Mutating a nanobody against a Streptomyces VOC family protein

The nanobody covers a mixed surface on its target, a VOC family protein from Streptomyces: an exposed strand, neighboring proline-containing loops and a helix near the C terminus. Every structure here is a computer model, and every binding outcome is a prediction from those models rather than a measurement.

Target sequence: MSILKTYARLYADSVEQALPLLQQLTGSAEPDLRFTDGEVELVGIGDFLLFAGPPEERAKHMHASATVVVADLDDLTETLIAGGAVITEAATPAPTGRYLYARHVGGPEVEYVEWTPDLVQRIISQ

Starting nanobody: QVQLVESGGGLVQAGGSLKVSCAASGRTSSIFQTAWFRQAPGKEREFVSGINVAGAIKYADSVKGRFTISRDNTKNTVSLQMDSLKPEDTAVYYCAAAEAFSWEWALPSRYDYWGQGTQVTVSS

In silico complex, binder last:
Amino acid sequence: MSILKTYARLYADSVEQALPLLQQLTGSAEPDLRFTDGEVELVGIGDFLLFAGPPEERAKHMHASATVVVADLDDLTETLIAGGAVITEAATPAPTGRYLYARHVGGPEVEYVEWTPDLVQRIISQ
Amino acid sequence: QVQLVESGGGLVQAGGSLKVSCAASGRTSSIFQTAWFRQAPGKEREFVSGINVAGAIKYADSVKGRFTISRDNTKNTVSLQMDSLKPEDTAVYYCAAAEAFSWEWALPSRYDYWGQGTQVTVSS
């Protein structure tokens, strides 16, 4: 199992408000990932994952501290459980692959994501 | 921006096959998801099929098993092979593209760019 990318999660009212500073800080002109989930827009830029939208809607995403992309979600799940973590949301299909949520010992919750090979190639393998 | 141009529409007998294609030009690297919608006279525009850059594919139940969506990244083209056509498939077929992945594949408001449409007519 290997971690391919770790996103710091950020929350804002809108992409237009938040994105310019992130572009400057990361040196990235364009997001490498965009995702719409209801009224919330998710934007991946550098190692930030921005959740933008109405406060009530984006709050549904704020329970997790990070989003971590891994090569093999099944292998990761075995390691998490062996280490005492609890799967709080089981592996679920998404347009980009699969995701789950796990709560680590001590309380932090993390989203773990396995991207499709095509998306790994597009974003991770230059 | 992005321009989408459909081609391949026409008249076909029931039980026949037809392939429609959607060519994208402009800032095509910003497209994450492409879909086909169709609209018959007097009906609402409905989702047919979609494909995204992660390789995920979705079909409406009414076309599953008969239609096949595919993408050619070198030509920036998304195609829909339509087999076992029925008169009920008669519609204008629209290509649509989105600058974001979406769970709501079938929601037209998720798509930022639309083609002009191509007529598909299936005669009995």
């Amino acid at each position: 199992m290997s971690i391919l990318k770790t996103y710091a999660r950020l929350y804002a009212d809108s992409v237009e408000q938040a994105l310019p500073l992130l572009q400057q800080l990361t040196g990235s002109a364009e997001p490498d990932l965009r995702f719409t989930d209801g009224e919330v827009e998710l934007v991946g830029i550098g190692d930030f994952l921005l959740f933008a939208g109405p406060p009530e809607e984006r709050a549904k995403h704020m329970h997790a501290s990070a989003t971590v992309v891994v090569a093999d979600l099944d292998d990761l799940t075995e390691t998490l459980i062996a280490g005492g973590a609890v799967i709080t949301e089981a592996a679920t299909p998404a347009p980009t692959g699969r995701y789950l949520y796990a709560r680590h010992v001590g309380g932090p919750e993390v989203e773990y994501v396995e991207w499709t090979p095509d998306l790994v190639q597009r974003i991770i393998s230059q | 921006q992005v321009q989408l141009v459909e081609s391949g529409g026409g008249l076909v007998q029931a039980g026949g096959s037809l392939k429609v294609s959607c060519a994208a030009s402009g800032r095509t690297s910003s497209i994450f998801q492409t879909a086909w919608f169709r609209q018959a006279p007097g009906k609402e525009r409905e989702f047919v099929s979609g494909i995204n850059v992660a390789g995920a594919i979705k079909y409406a139940d009414s076309v599953k098993g008969r239609f096949t969506i595919s993408r050619d990244n070198t030509k920036n083209t998304v195609s829909l092979q339509m087999d076992s056509l029925k008169p009920e498939d008669t519609a204008v077929y629209y290509c649509a593209a989105a600058e974001a992945f979406s769970w709501e594949w079938a929601l037209p408001s998720r798509y930022d760019y639309w083609g002009q449409g191509t007529q598909v007519t299936v005669s009995s």

Numbering is sequential along each chain, with no antibody scheme. At the outset, the binder's CDR3 lies along target residues Leu33 to Thr36, CDR2 meets Pro95, Thr116 and the helix, and CDR1 reaches Glu30 and Arg122. Each design adds binder mutations to the running best, initially the starting nanobody.

With Ser29→Gln in CDR1, predicted binding comes out about equal to the running best. Both residues hydrogen-bond to target Arg122 through their backbone, so the side chain probably matters little. Ser29 stays.

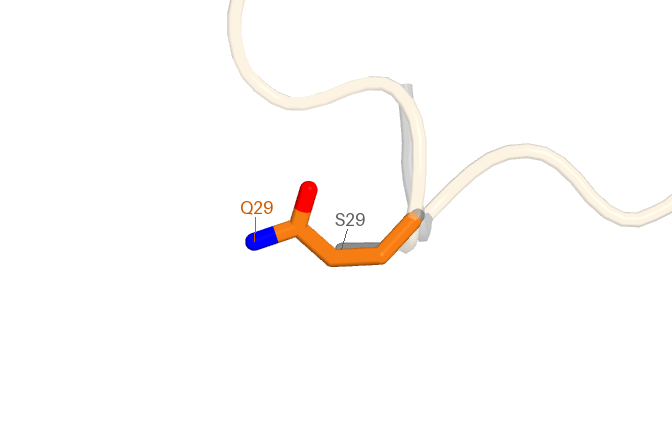
Ser29→Gln, with no target residue near enough to draw; close-ups show old side chains in gray, new ones in orange and target residues in blue. Only one of the repeated predictions is pictured each time, with dashes for its possible hydrogen bonds; the discussion ignores those that don't recur across predictions.

For Glu99→Tyr and Glu104→Leu in CDR3, the computed verdict is strongly unfavorable. Tyr99 rests against target Arg34, which the glutamate only grazes, while Leu104 gives up a faint contact with target Gly38. Elsewhere, binder Asn52 loses its hydrogen bond to target Pro95, Phe101 leaves target Leu119, and Trp103 leaves the target's own Tyr99. The loop may have shifted, though neither mutation can be blamed alone.

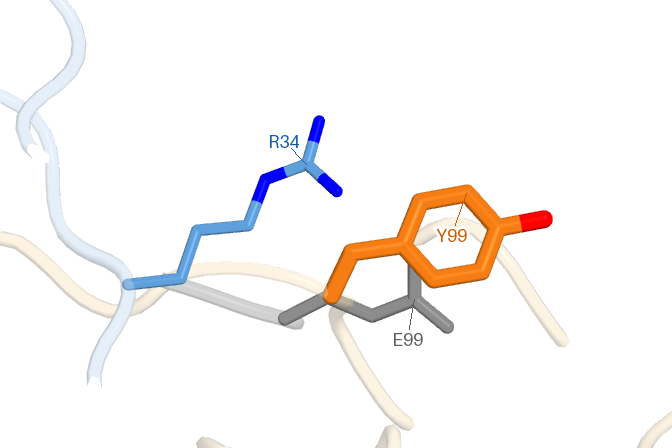
Glu99→Tyr beside target Arg34.

Following Ala100→Lys in CDR3, predicted binding is greatly reduced. The alanine fits against target Arg34 and Phe35, whereas the lysine variant cannot be placed reliably. A long, positive side chain plausibly suits neither the space nor the nearby arginine.

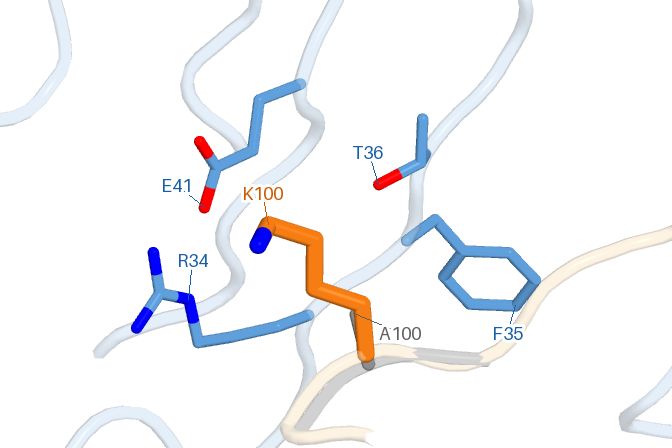
Ala100→Lys with target Arg34, Phe35, Thr36 and Glu41.

Swapped into the running best, Arg27→Lys in CDR1 does not appreciably alter modeled binding. Lysine keeps the positive charge and the salt bridge to target Glu30. Arg27 is retained.

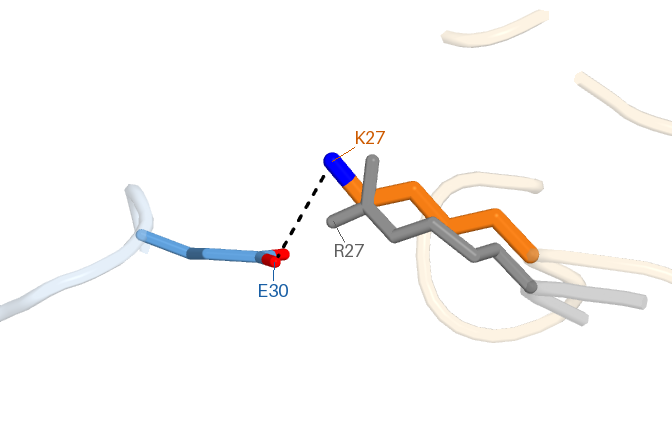
Arg27→Lys beside target Glu30.

The prediction for Asn52→Leu in CDR2 places it far below the running best. Asparagine hydrogen-bonds to the backbone of target Pro95, which a leucine side chain cannot do despite its similar size. The variant has no dependable bound arrangement, suggesting that this polar link helps seat the loop.

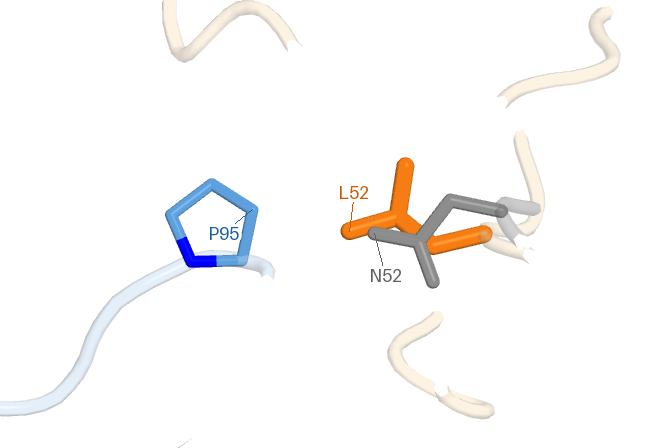
Asn52→Leu beside target Pro95.

With Ala56→Ile in CDR2, predicted binding comes out stronger than for the running best. Alanine only brushes target Pro95, while isoleucine reaches target Thr116. The larger, branched side chain probably buries surface that a methyl group leaves exposed. Ile56 is carried forward.

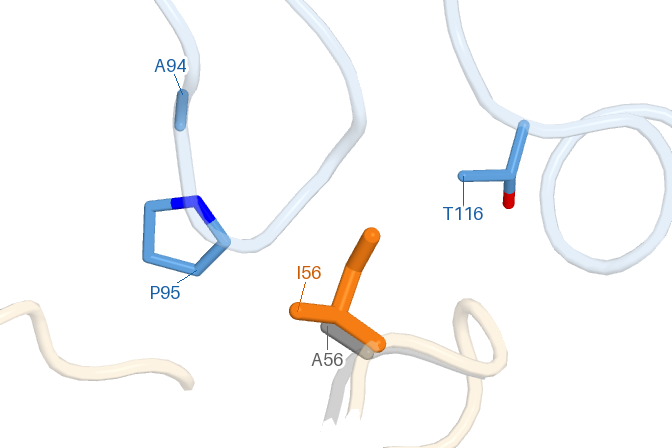
Ala56→Ile with target Ala94, Pro95 and Thr116.

For Phe32→Asp in CDR1, the computed verdict is strongly unfavorable. The binder's ring lies against the target's Asp32 and Leu33, and without it the model finds no convincing complex. Aspartate removes nonpolar surface and could also be repelled by the target's aspartate.

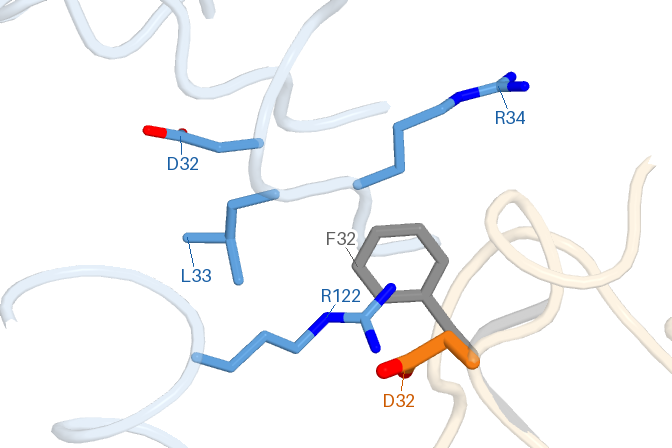
Phe32→Asp laid onto the earlier design's pose, with target Asp32, Leu33, Arg34 and Arg122.

Following Phe101→Tyr in CDR3, predicted binding falls sharply. Phenylalanine nestles among target Leu33, Phe35, Pro95, Thr96 and Leu119, while its backbone hydrogen-bonds to that of target Arg34 and Thr36. The tyrosine variant has no trustworthy placement. This largely nonpolar pocket probably offers the extra hydroxyl too little room or no partner.

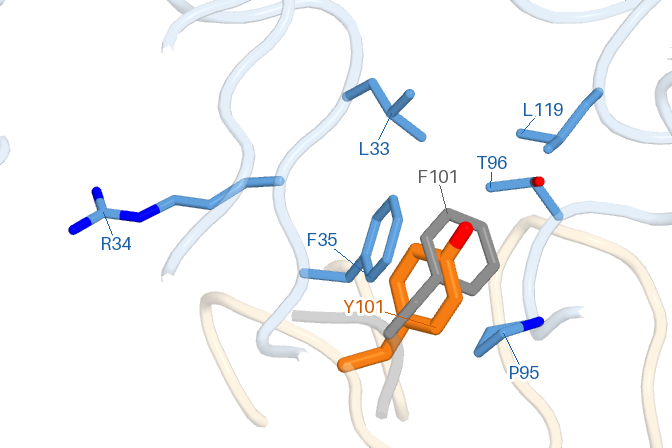
Phe101→Tyr with target Leu33, Arg34, Phe35, Pro95, Thr96 and Leu119.

Introduced together, Phe32→Trp in CDR1 and Gly55→Pro in CDR2 severely impair modeled binding. Tryptophan keeps the contacts with target Asp32 and Leu33, and proline presses on target Asp118, which glycine hardly reaches. However, binder Ala54 loses target Leu119, and Ile56 moves from target Thr116 to Pro95. Proline's rigid backbone may reshape CDR2, but the bulkier tryptophan could also contribute.

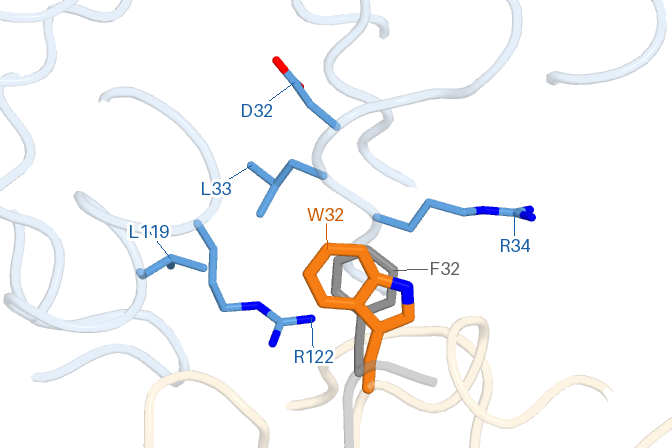
Phe32→Trp with target Asp32, Leu33, Arg34, Leu119 and Arg122.

The prediction for Arg27→Asn in CDR1 with Ala100→Glu in CDR3 places the design far below the running best. Asparagine lacks the charge for a salt bridge to target Glu30, and glutamate puts a larger, charged group where alanine meets target Arg34 and Phe35. No reliable complex emerges. Crowding at position 100 would fit the lysine result too, although the two mutations are not separated here.

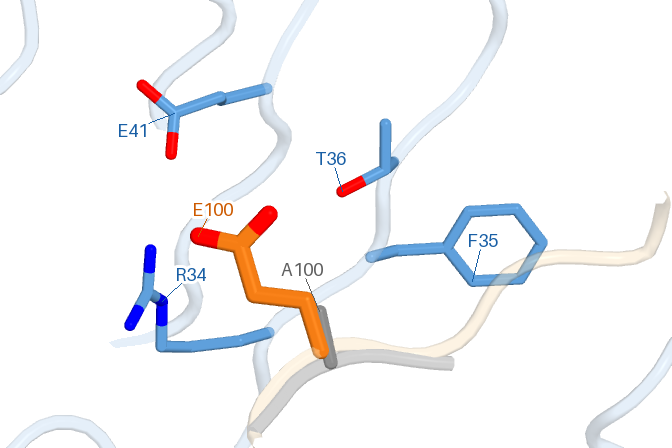
Ala100→Glu laid onto the earlier design's pose, with target Arg34, Phe35, Thr36 and Glu41.

With Gly55→Leu in CDR2 and Ala100→Ser in CDR3, predicted binding comes out much weaker. Serine preserves the contacts with target Arg34 and Phe35, leucine leans on target Asp118, and binder Ile56 gains target Pro95. Binder Arg71, however, now lies near target Arg122. That possible repulsion, or a greasy side chain against a carboxylate, may outweigh the added packing; the cause remains uncertain.

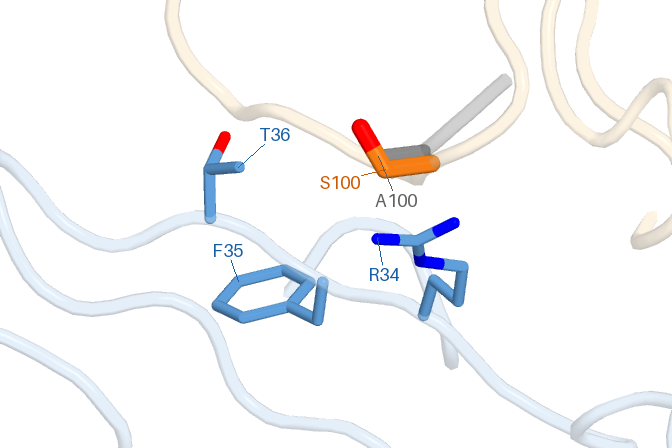
Ala100→Ser with target Arg34, Phe35 and Thr36.

For Gly55→Thr in CDR2 and Phe101→Met in CDR3, the computed verdict is favorable. Threonine both touches target Asp118 and hydrogen-bonds to it, as a hydroxyl suits an acidic neighbor. Flexible, nonpolar methionine keeps the backbone pairing and the contacts with target Leu33, Phe35 and Thr96, though not Pro95 or Leu119. Binder Ser29 loses its bond to target Arg122. The new hydrogen bond may explain the gain, but credit belongs to the pair, and both are carried forward.

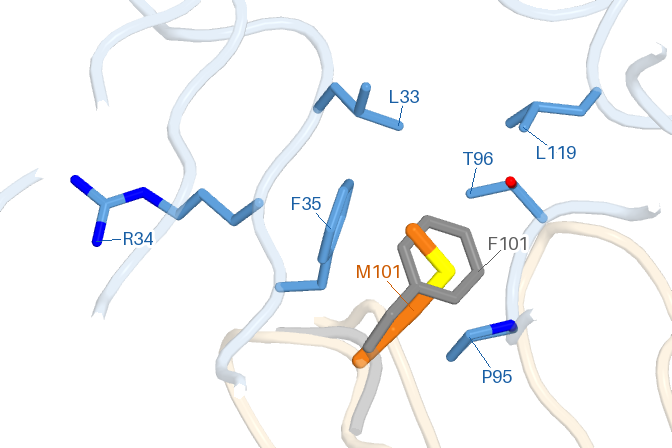
Phe101→Met with target Leu33, Arg34, Phe35, Pro95, Thr96 and Leu119.

Following Phe32→Leu in CDR1, predicted binding is essentially unaltered. Phenylalanine by now touches target Asp32, Leu33 and Arg34, and leucine keeps only Arg34. Binder Ser102 gains a hydrogen bond to target Thr36, and Glu104 gains one to the backbone of target Gly38 while approaching the like-charged Asp37. These changes may offset one another. Phe32 stays.

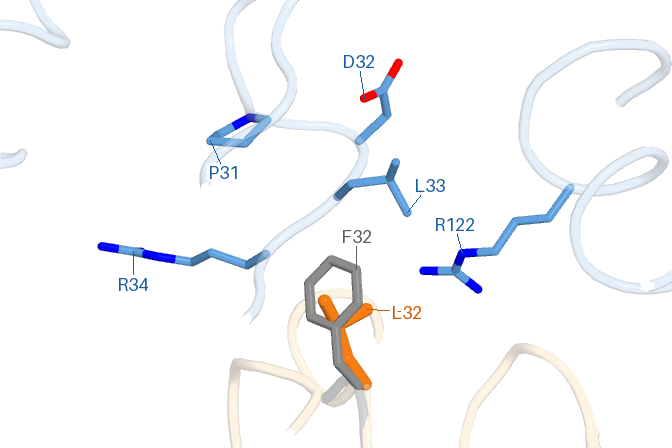
Phe32→Leu with target Pro31, Asp32, Leu33, Arg34 and Arg122.

Swapped into the running best, Met101→Gln in CDR3 greatly impairs modeled binding. Glutamine is about as long as methionine, but it would bring a polar amide against target Leu33 and Phe35, and the complex is no longer modeled with confidence. Together with the tyrosine result, this suggests that the pocket resists polar groups.

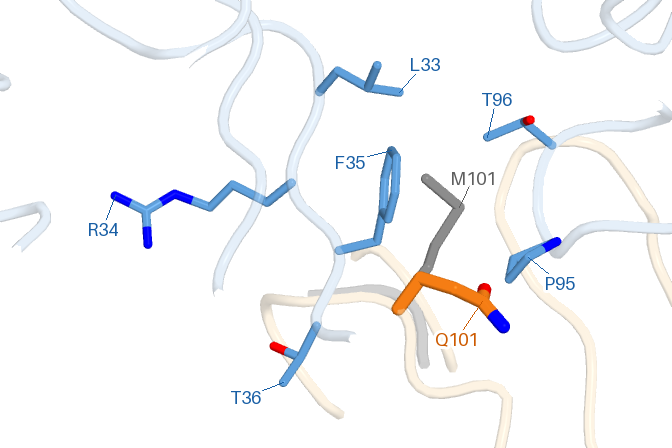
Met101→Gln laid onto the earlier design's pose, with target Leu33, Arg34, Phe35, Thr36, Pro95 and Thr96.

The prediction for Ala54→Val in CDR2 with Trp103→Thr in CDR3 places the design far below the running best. Alanine sits among target Thr96, Thr116 and Leu119, with a backbone hydrogen bond to Thr116. Tryptophan spreads across target Asp37, Pro93, Ala94, Pro95 and Tyr99. The variant finds no credible fit. Valine may crowd the first site, threonine may leave the second uncovered, or both.

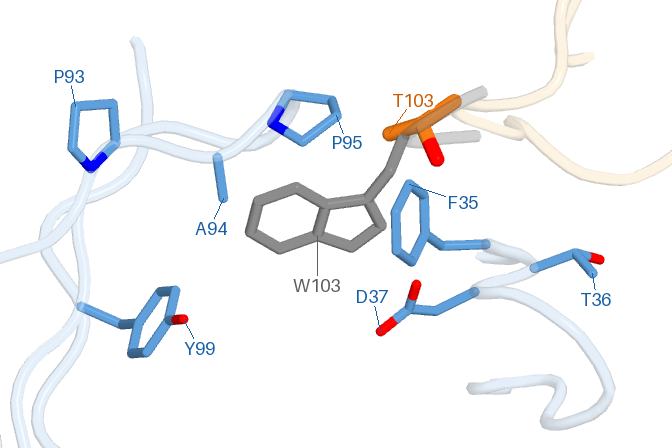
Trp103→Thr with target Phe35, Thr36, Asp37, Pro93, Ala94, Pro95 and Tyr99.

With Arg27→Gly in CDR1 and Thr55→Ser in CDR2, predicted binding comes out about equal to the running best. Glycine abandons the salt bridge to target Glu30, while serine keeps the packing and hydrogen bond at target Asp118. Unless the effects cancel, both the salt bridge and threonine's methyl group appear dispensable. Neither mutation is adopted.

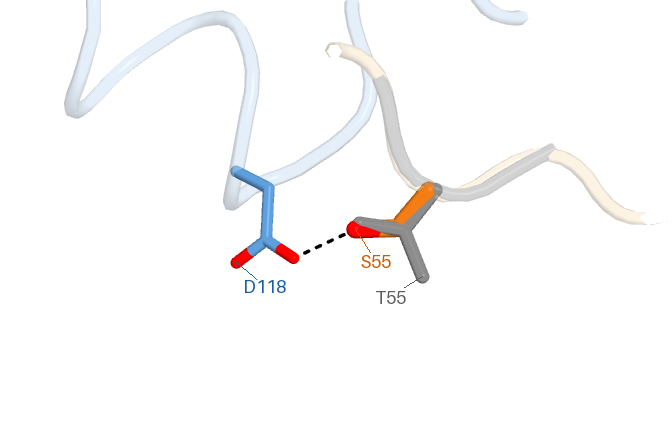
Thr55→Ser beside target Asp118.

For Ser102→Gly in CDR3, the computed verdict is favorable. Serine only skims target Thr36 and Pro95, and glycine does likewise, adding a faint touch on Phe35. These contacts do not explain the gain, though glycine's flexibility might help its neighbors settle. Gly102 is kept.

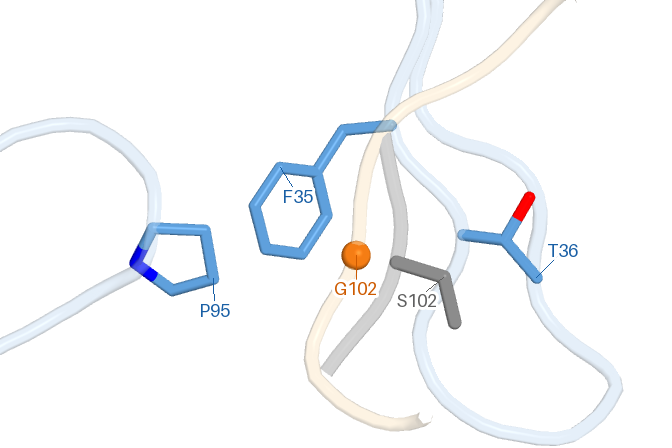
Ser102→Gly with target Phe35, Thr36 and Pro95.

The best design overall combines Gly55→Thr, Ala56→Ile, Phe101→Met and Ser102→Gly. It is predicted to bind far better than the starting nanobody, and its interface is modeled with confidence.

Final nanobody: QVQLVESGGGLVQAGGSLKVSCAASGRTSSIFQTAWFRQAPGKEREFVSGINVATIIKYADSVKGRFTISRDNTKNTVSLQMDSLKPEDTAVYYCAAAEAMGWEWALPSRYDYWGQGTQVTVSS

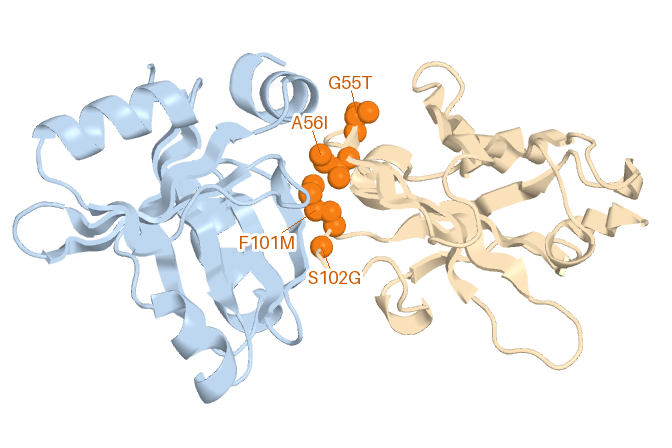
The whole final complex, with the target pale blue, the binder pale orange and side chains that differ from the start shown as orange spheres.

The predictions favor a CDR3 that pairs its backbone with target Arg34 and Thr36, with a small alanine at binder position 100, methionine or phenylalanine at 101, and glycine at 102. Trp103 covers the target's proline-containing loop, although it is never changed alone. In CDR2, they favor Asn52 for the backbone of target Pro95, a compact Ala54, a small hydroxyl-bearing residue at 55 for target Asp118, and isoleucine at 56 against target Pro95 and Thr116. CDR1 seems more tolerant at 27 and 29, and accepts phenylalanine or leucine at 32. The changes to avoid, by these predictions, are polar groups at 101, long charged side chains at 100, aspartate at 32 and leucine in place of Asn52.